# Substitutions in a nanobody against the toxin RelE

The surface this nanobody covers on the addiction module toxin RelE has two parts: a β-strand near the N-terminus, with acidic side chains on and beside it, and a neighbouring helical face where hydrophobic residues lie among lysines and arginines.

RelE sequence: MKYEIIITEPFGRKLKKLRKKYPNIKNDLSELLSDMESSGVSGVPIPGLYNKVFKIRAASSDMKRGKSGGYRVVCYADDKNCDIYLLTLYAKTKNENIPVRDIQAVLKELGLNIPDD

Starting nanobody (VHH): QVQLVESGGGSVQAGGSLRLSCAASGNTLSYYAVGWFRQAPGKEREGVAALISLFDDPYYADSVKGRFTVSLDNAKNTVYLQMNSLKPEDTALYYCAAVRDFRLGSSLAEEAYDYWGQGTQVTVSA

Predicted structure:
């Protein structure tokens, strides 16, 4: 099954910032994007978002081994249309979780539906 | 909301070069995918070149690979198409197009693009 990867503007803003510090980030993400295109999302569902939003790890060639957590890609899976929206991206340099409200704000900006609770 | 205006078209002899410009207003192209399309008389509009600005990834139709180069000048908010070694079959009306939420596998498909310019004519004589 083939999925279409959608590079959203919010994701693009984060990528542009990170590329200044981590110049190989595009190459580091390329395998992940290829895998998602061919197989869909294999990441961890983010609680409270009805199995629509996932966090996926990507290794970083620019971060030092052993101290680096790489990157985290947050995406929205529209399995009905076989679309994967890349929502945001961050460097994992501490044990932090992205707040659900920040993801919800991005989804609202993009007009993507999440069932209300 | 981005508005696109092409310029730089004209007449040139085969083997010559032209540089097309697509100036954008209303928003920055640095978060967009930008494409160049062309339509010859009596033919369907076809994708020629595209640039995913965030990745600096160019894509080209086979018919123009090695001859055309797409690039973005962020400071001028302008995308360029450098056309070298022009052939009579490159004669067409050339359009600039852009989209914010880019569909990665559809870079040369016109249905992937939301914003379009009016076109600039390129004529290549034998």
């Amino acid at each position: 099954m083939k999925y279409e990867i959608i590079i959203t503007e919010p994701f693009g803003r984060k990528l542009k910032k990170l590329r200044k510090k981590y110049p190989n980030i595009k190459n580091d993400l390329s395998e992940l994007l290829s895998d998602m295109e061919s197989s869909g999302v294999s990441g961890v569902p983010i609680p409270g978002l009805y199995n629509k939003v996932f966090k996926i790890r990507a290794a970083s060639s620019d971060m030092k081994r052993g101290k680096s957590g790489g990157y985290r890609v947050v995406c929205y899976a529209d399995d009905k249309n076989c679309d994967i929206y890349l929502l945001t991206l961050y460097a994992k340099t501490k044990n932090e979780n992205i707040p659900v409200r920040d993801i919800q704000a991005v989804l609202k900006e993009l007009g993507l539906n999440i069932p209300d609770d | 909301q981005v508005q696109l205006v092409e310029s730089g078209g004209g007449s040139v002899q085969a083997g010559g070069s032209l540089r097309l410009s697509c100036a954008a207003s209303g928003n920055t192209l640095s978060y967009y995918a930008v494409g160049w399309f062309r339509q010859a008389p009596g033919k369907e509009r076809e994708g020629v070149a595209a640039l995913i600005s965030l990745f600096d990834d160019p894509y080209y139709a086979d018919s123009v690979k090695g001859r055309f180069t797409v690039s973005l000048d962020n400071a001028k908010n302008t995308v360029y198409l450098q056309m070298n070694s022009l052939k009579p079959e490159d004669t067409a009306l050339y359009y600039c197009a852009a989209v914010r939420d880019f569909r990665l596998g559809s870079s040369l498909a016109e249905e992937a693009y939301d914003y379009w310019g009016q076109g600039t004519q390129v004529t290549v004589s034998a």

Residues are numbered sequentially along each chain, not by an antibody scheme. Every structure and every verdict on binding here comes from computation, not measurement.

At the start, the binder's CDR3 runs along the strand, hydrogen-bonding backbone to backbone with RelE's Ile5 and Ile7, while CDR1 and CDR2 cover the helical face. Each variant is built on, and compared with, the current lead, which is initially this starting design.

## D56W + R103H

If D56W + R103H were adopted, would it be worth keeping for binding? No, predicted binding declines, and the starting design remains the lead.

The binder's Asp56 in CDR2 only grazes RelE's Arg19. Its Arg103 in CDR3 lies against the target's Glu4 and Ile6 and forms salt bridges with Glu4 and Asp83. The variant has no reliable placement on the target. A short, mostly uncharged histidine may suit the acidic patch poorly, or tryptophan may be too bulky at 56.

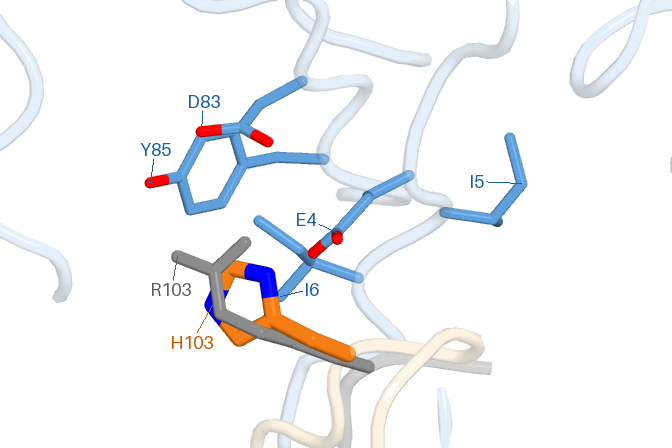
R103H near RelE's Glu4, Ile6 and Asp83, with the old side chain gray, the new one orange and target residues blue. The close-ups each come from a single predicted structure, whose polar contacts are dashed; the description keeps to bonds found in a majority of the models.

## L54I + R100K

Is L54I + R100K a neutral change for binding? No, it is predicted to be beneficial, and it becomes the current lead.

In CDR2, Ile54 keeps leucine's contact with RelE's Gly12 and its backbone hydrogen bond to Arg19, and also reaches Leu15. In CDR3, Lys100 preserves arginine's salt bridge with the target's Glu9 and now rests against that residue too. The binder's Ser106 loses a hydrogen bond to Glu4. A closer fit with the same chemistry may explain the gain, though neither substitution can be credited alone.

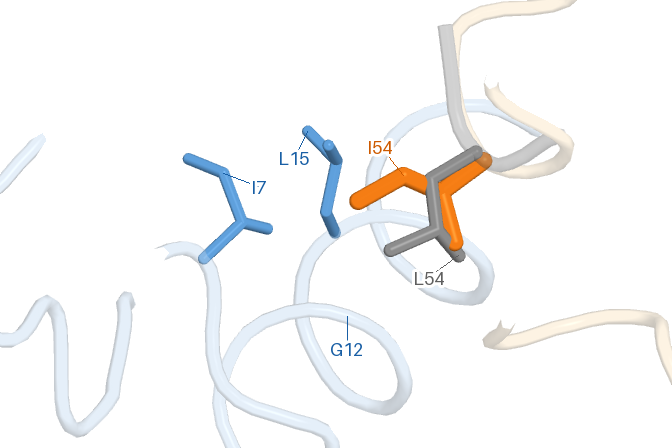
L54I beside RelE's Ile7, Gly12 and Leu15.

## Y31E

Does Y31E weaken or strengthen the association with RelE? It weakens it in the prediction, so it is dropped.

The binder's Tyr31 in CDR1 spreads over the target's Glu9, Gly12, Arg13 and Lys16. Glutamate gives up that coverage and puts a negative charge close to Glu9. Repulsion probably contributes, despite the basic residues nearby.

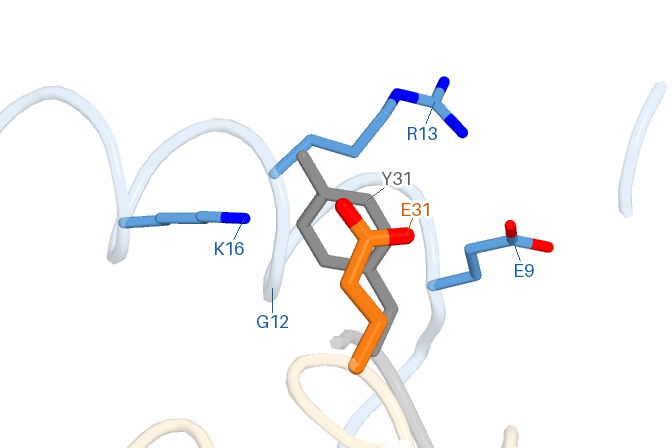
Y31E among RelE's Glu9, Gly12, Arg13 and Lys16.

## L104G

Does L104G make the binder less effective? Yes, it is predicted to be much less effective, and Leu104 stays.

This CDR3 leucine pairs its backbone with RelE's Ile5 and sets its side chain against Ile5 and Leu33. With glycine, the binder's position becomes uncertain. Glycine can still make backbone hydrogen bonds, so the likelier causes are lost hydrophobic contact and a floppier loop.

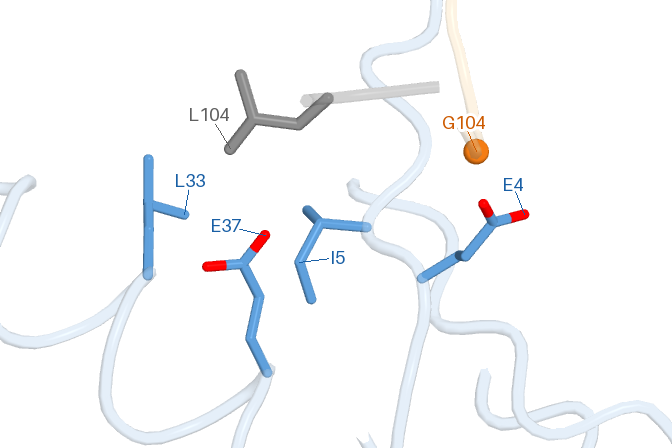
L104G, overlaid on the earlier design's pose, near RelE's Ile5 and Leu33.

## F55D + F102V

Would F55D + F102V be worth keeping? No, computed binding falls sharply, and the lead is unchanged.

The binder's Phe55 in CDR2 nestles against RelE's Ile7, Leu15 and Lys26, while Phe102 in CDR3 pairs its backbone with Ile7. No dependable complex emerges for the variant. Aspartate is a poor chemical match for a largely greasy site, and valine could alter how CDR3 sits, so either may be responsible.

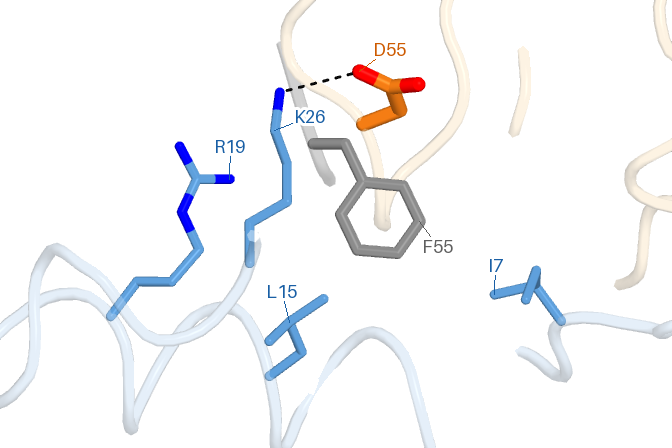
F55D near RelE's Ile7, Leu15 and Lys26.

## Y31R + R103Y

Is Y31R + R103Y neutral for binding? No, it is modelled as strongly detrimental and is set aside.

The pair replaces the binder's ring over RelE's Glu9, Gly12, Arg13 and Lys16, and removes the charge that pairs with Glu4 and Asp83. The resulting pose is too uncertain to read. Arginine at 31 might be repelled by Arg13 and Lys16, while tyrosine at 103 cannot form salt bridges.

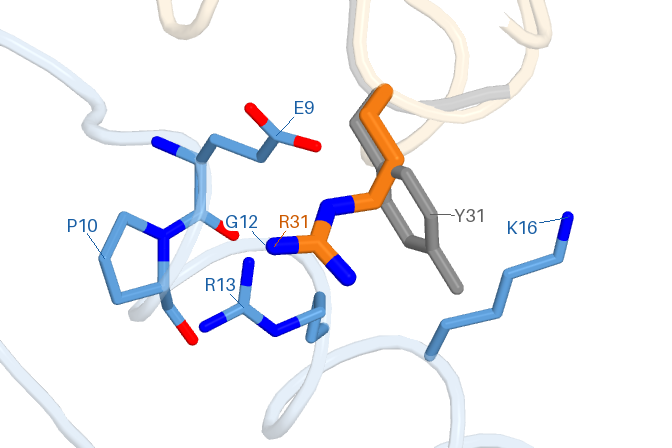
Y31R, superimposed on the earlier design's pose, near RelE's Glu9, Arg13 and Lys16.

## D57E + R103K

Does D57E + R103K weaken or strengthen the association? It does neither appreciably in the prediction, and the current lead stands.

In CDR2, Glu57 keeps aspartate's salt bridge with RelE's Lys26 but no longer nestles against it. The binder's Lys103 still lies on Glu4 and Ile6, without arginine's salt bridges to Glu4 and Asp83. Those particular bridges therefore seem dispensable, at least in this pairing, where a long, positive side chain remains.

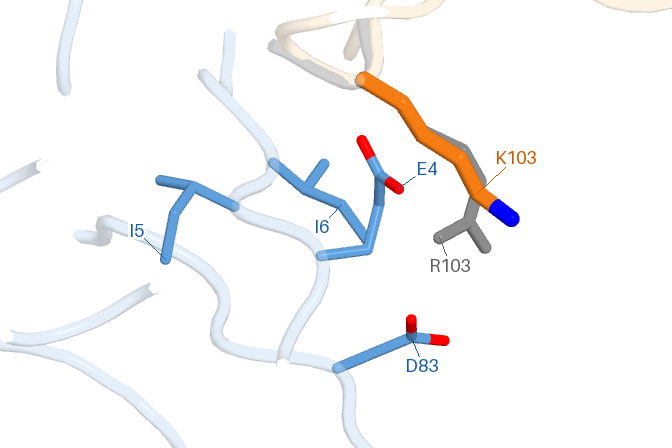
R103K beside RelE's Glu4, Ile6 and Asp83.

## Y31P + F102R

Does Y31P + F102R leave the binder less effective? Yes, far less by prediction, so neither substitution is kept.

The binder's Tyr31 covers the helix from Glu9 to Lys16, and its Phe102 hydrogen-bonds to the backbone of RelE's Ile7. The variant finds no convincing position. Proline may distort CDR1, and arginine brings a charge beside a hydrophobic strand residue, but their effects cannot be separated.

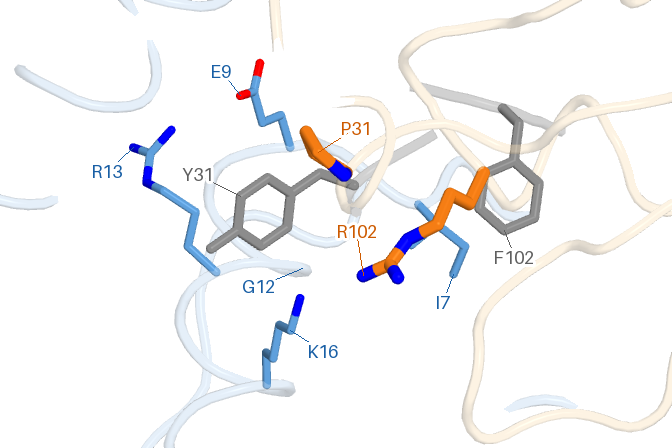
Y31P + F102R, laid onto the earlier design's pose, with RelE's Ile7, Glu9, Gly12, Arg13 and Lys16.

## I54A + L104A

If I54A + L104A were adopted, would binding benefit? No, it is expected to decline, and the pair is discarded.

The binder's Ile54 touches RelE's Gly12 and Leu15, and its Leu104 touches Ile5 and Leu33. With both trimmed to methyl groups, the complex is poorly defined. As with L104G, the backbone hydrogen-bonding groups are still available, which suggests that hydrophobic bulk matters at one or both sites.

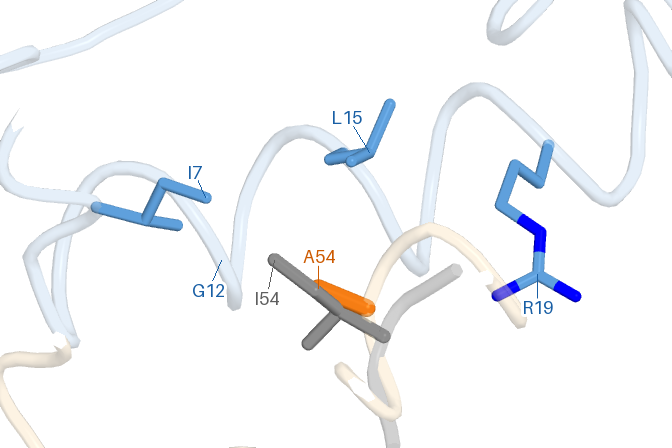
I54A near RelE's Gly12, Leu15 and Arg19.

## F55G + D57V

Is F55G + D57V a neutral change? No, it is predicted to be highly detrimental, and the lead keeps both residues.

The pair strips CDR2 of the ring that meets RelE's Ile7, Leu15 and Lys26, and of the charge that pairs with Lys26. The binder can no longer be placed with confidence. Both variants lacking Phe55 fare badly, which points to the ring, although each carries a second substitution.

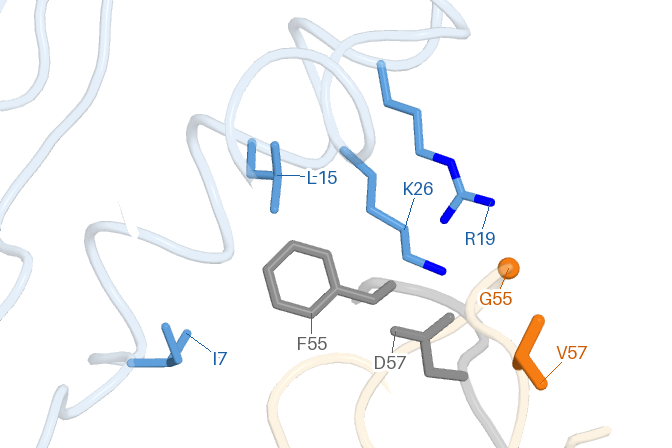
F55G + D57V, overlaid on the earlier design's pose, near RelE's Ile7, Leu15 and Lys26.

## F102L + R103I

Does F102L + R103I weaken or strengthen the association? It greatly weakens the modelled association and is not carried forward.

These adjacent CDR3 residues follow the target's strand, Phe102 pairing with Ile7 and Arg103 reaching Glu4, Ile6 and Asp83. The variant yields no trustworthy arrangement. Leucine is hydrophobic but lacks the flat ring, and isoleucine has neither the reach nor the charge shared by arginine and lysine. Either loss could matter.

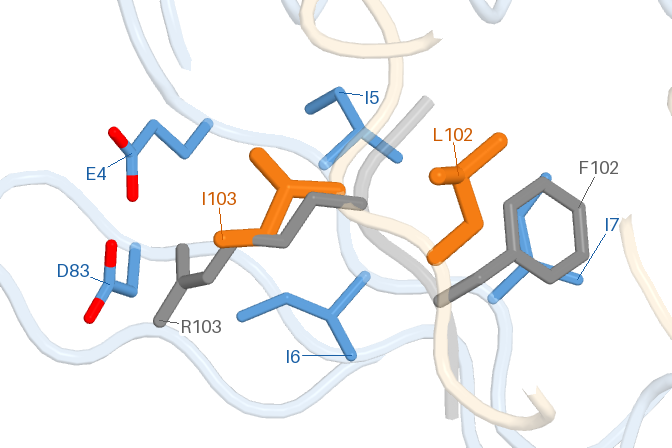
F102L + R103I along RelE's Glu4, Ile6 and Ile7, with Asp83 nearby.

## D101N + G105R

Does D101N + G105R make the binder less effective? No, it is predicted to be much more effective, and it becomes the current lead.

In CDR3, Asn101 keeps aspartate's hydrogen bond to the backbone of RelE's Glu9 and adds contact with Thr8. Gly105 has no steady partner, whereas Arg105 lies against the target's Glu37 and forms a salt bridge with it. The binder's Leu104 also gains contact with Ile7, while Lys100 stops resting on Glu9. Both substitutions make the loop more positive beside an acidic surface, so either or both may help.

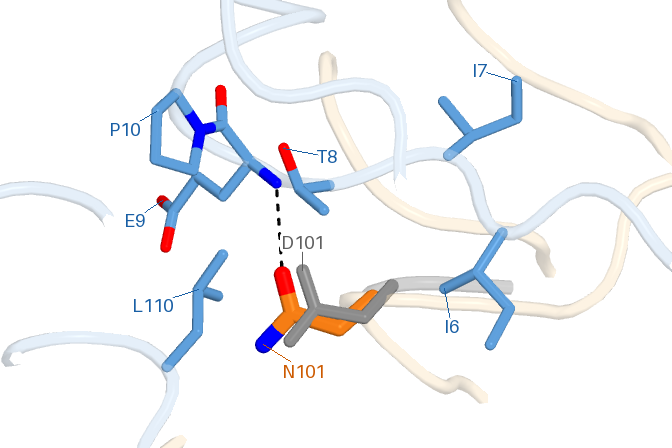
D101N beside RelE's Ile7, Thr8, Glu9 and Pro10.

## Y31L

Would Y31L be worth keeping? Not especially; predicted binding barely changes, and the lead retains Tyr31.

The binder's Leu31 still touches RelE's Gly12 and Arg13 but misses Glu9 and Lys16. The full spread of the aromatic ring therefore appears unnecessary.

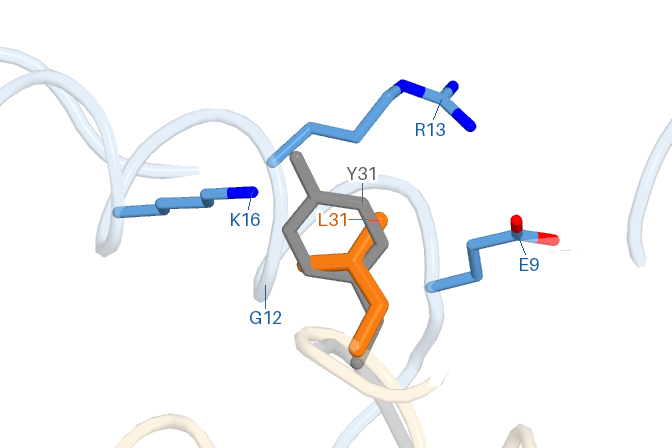
Y31L with RelE's Glu9, Gly12, Arg13 and Lys16.

## Y31M

Is Y31M neutral for binding? No, it is computed to be detrimental, so tyrosine stays.

Like leucine, the binder's Met31 keeps Gly12 and Arg13 as partners and loses Glu9 and Lys16. Elsewhere, Lys100 settles against RelE's Glu9 again and Arg105 touches Met1. These contacts do not explain why methionine does worse than leucine.

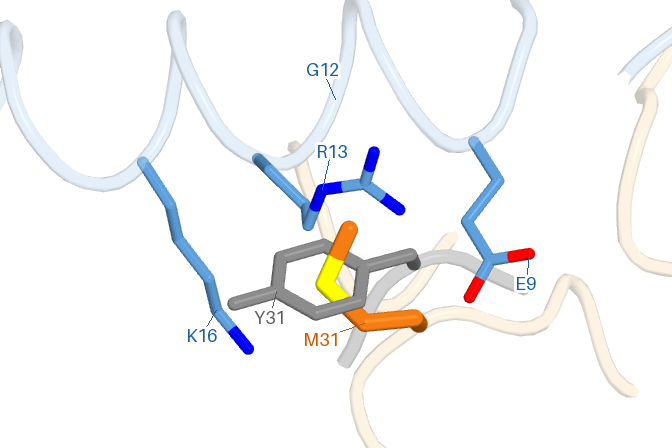
Y31M among RelE's Glu9, Gly12, Arg13 and Lys16.

## D56V

Does D56V weaken or strengthen the association? It strengthens it in the prediction and becomes the current lead.

Neither aspartate nor valine at this CDR2 position holds a steady contact with the target, but the contacts around it shift. The binder's Ile54 now lies against RelE's Arg19 and Lys26, and Asn27 in CDR1 gains a hydrogen bond to Glu9. Lost are the backbone hydrogen bonds from Ile54 to Arg19 and from Phe55 to Lys26, along with Asp57's salt bridge to Lys26. The benefit is probably indirect, perhaps a reseating of CDR2.

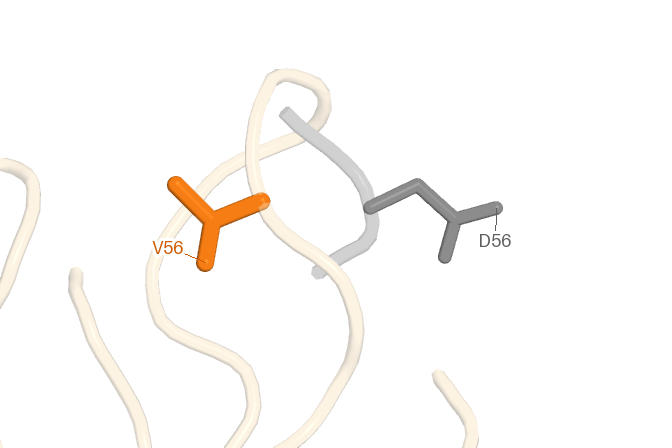
D56V, with the old binder laid onto the new pose and no target residue close enough to be drawn.

## The resulting design

The best design overall carries L54I + D56V + R100K + D101N + G105R. It is predicted to bind far better than the starting nanobody, with a confidently modelled interface.

Its sequence: QVQLVESGGGSVQAGGSLRLSCAASGNTLSYYAVGWFRQAPGKEREGVAALISIFVDPYYADSVKGRFTVSLDNAKNTVYLQMNSLKPEDTALYYCAAVKNFRLRSSLAEEAYDYWGQGTQVTVSA

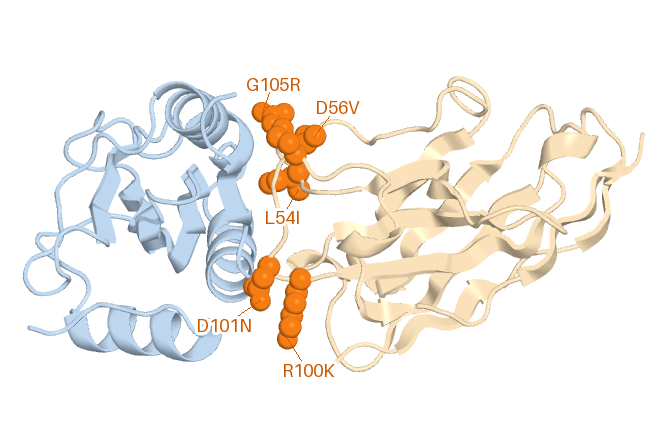
The whole final complex, with RelE pale blue, the binder pale orange and side chains that differ from the start as orange spheres.

## What RelE wants from a binder

The predictions favor a CDR3 that pairs with the target's strand, through the backbones of Phe102 and Leu104 to RelE's Ile7 and Ile5. Leucine's hydrophobic bulk at 104 has direct support, while the case for a ring at 102 rests on paired substitutions. Around this core they favor long, positive side chains at binder positions 100, 103 and 105, facing Glu9, Glu4 with Asp83, and Glu37 respectively, with a neutral asparagine at 101 bonding to Glu9's backbone.

On the helical face they favor hydrophobic residues: the binder's Ile54 against Leu15, Arg19 and Lys26, and its Phe55 against Leu15, Lys26, Leu29 and Leu33. Valine is preferred to aspartate at 56, and tyrosine or leucine serves at 31, over RelE's Gly12 and Arg13.

The predictions argue against glycine at 104 and against glutamate or methionine at 31. Less certainly, because the substitutions come in pairs, they also disfavor shrinking 54, replacing either phenylalanine, or removing the positive charge at 103.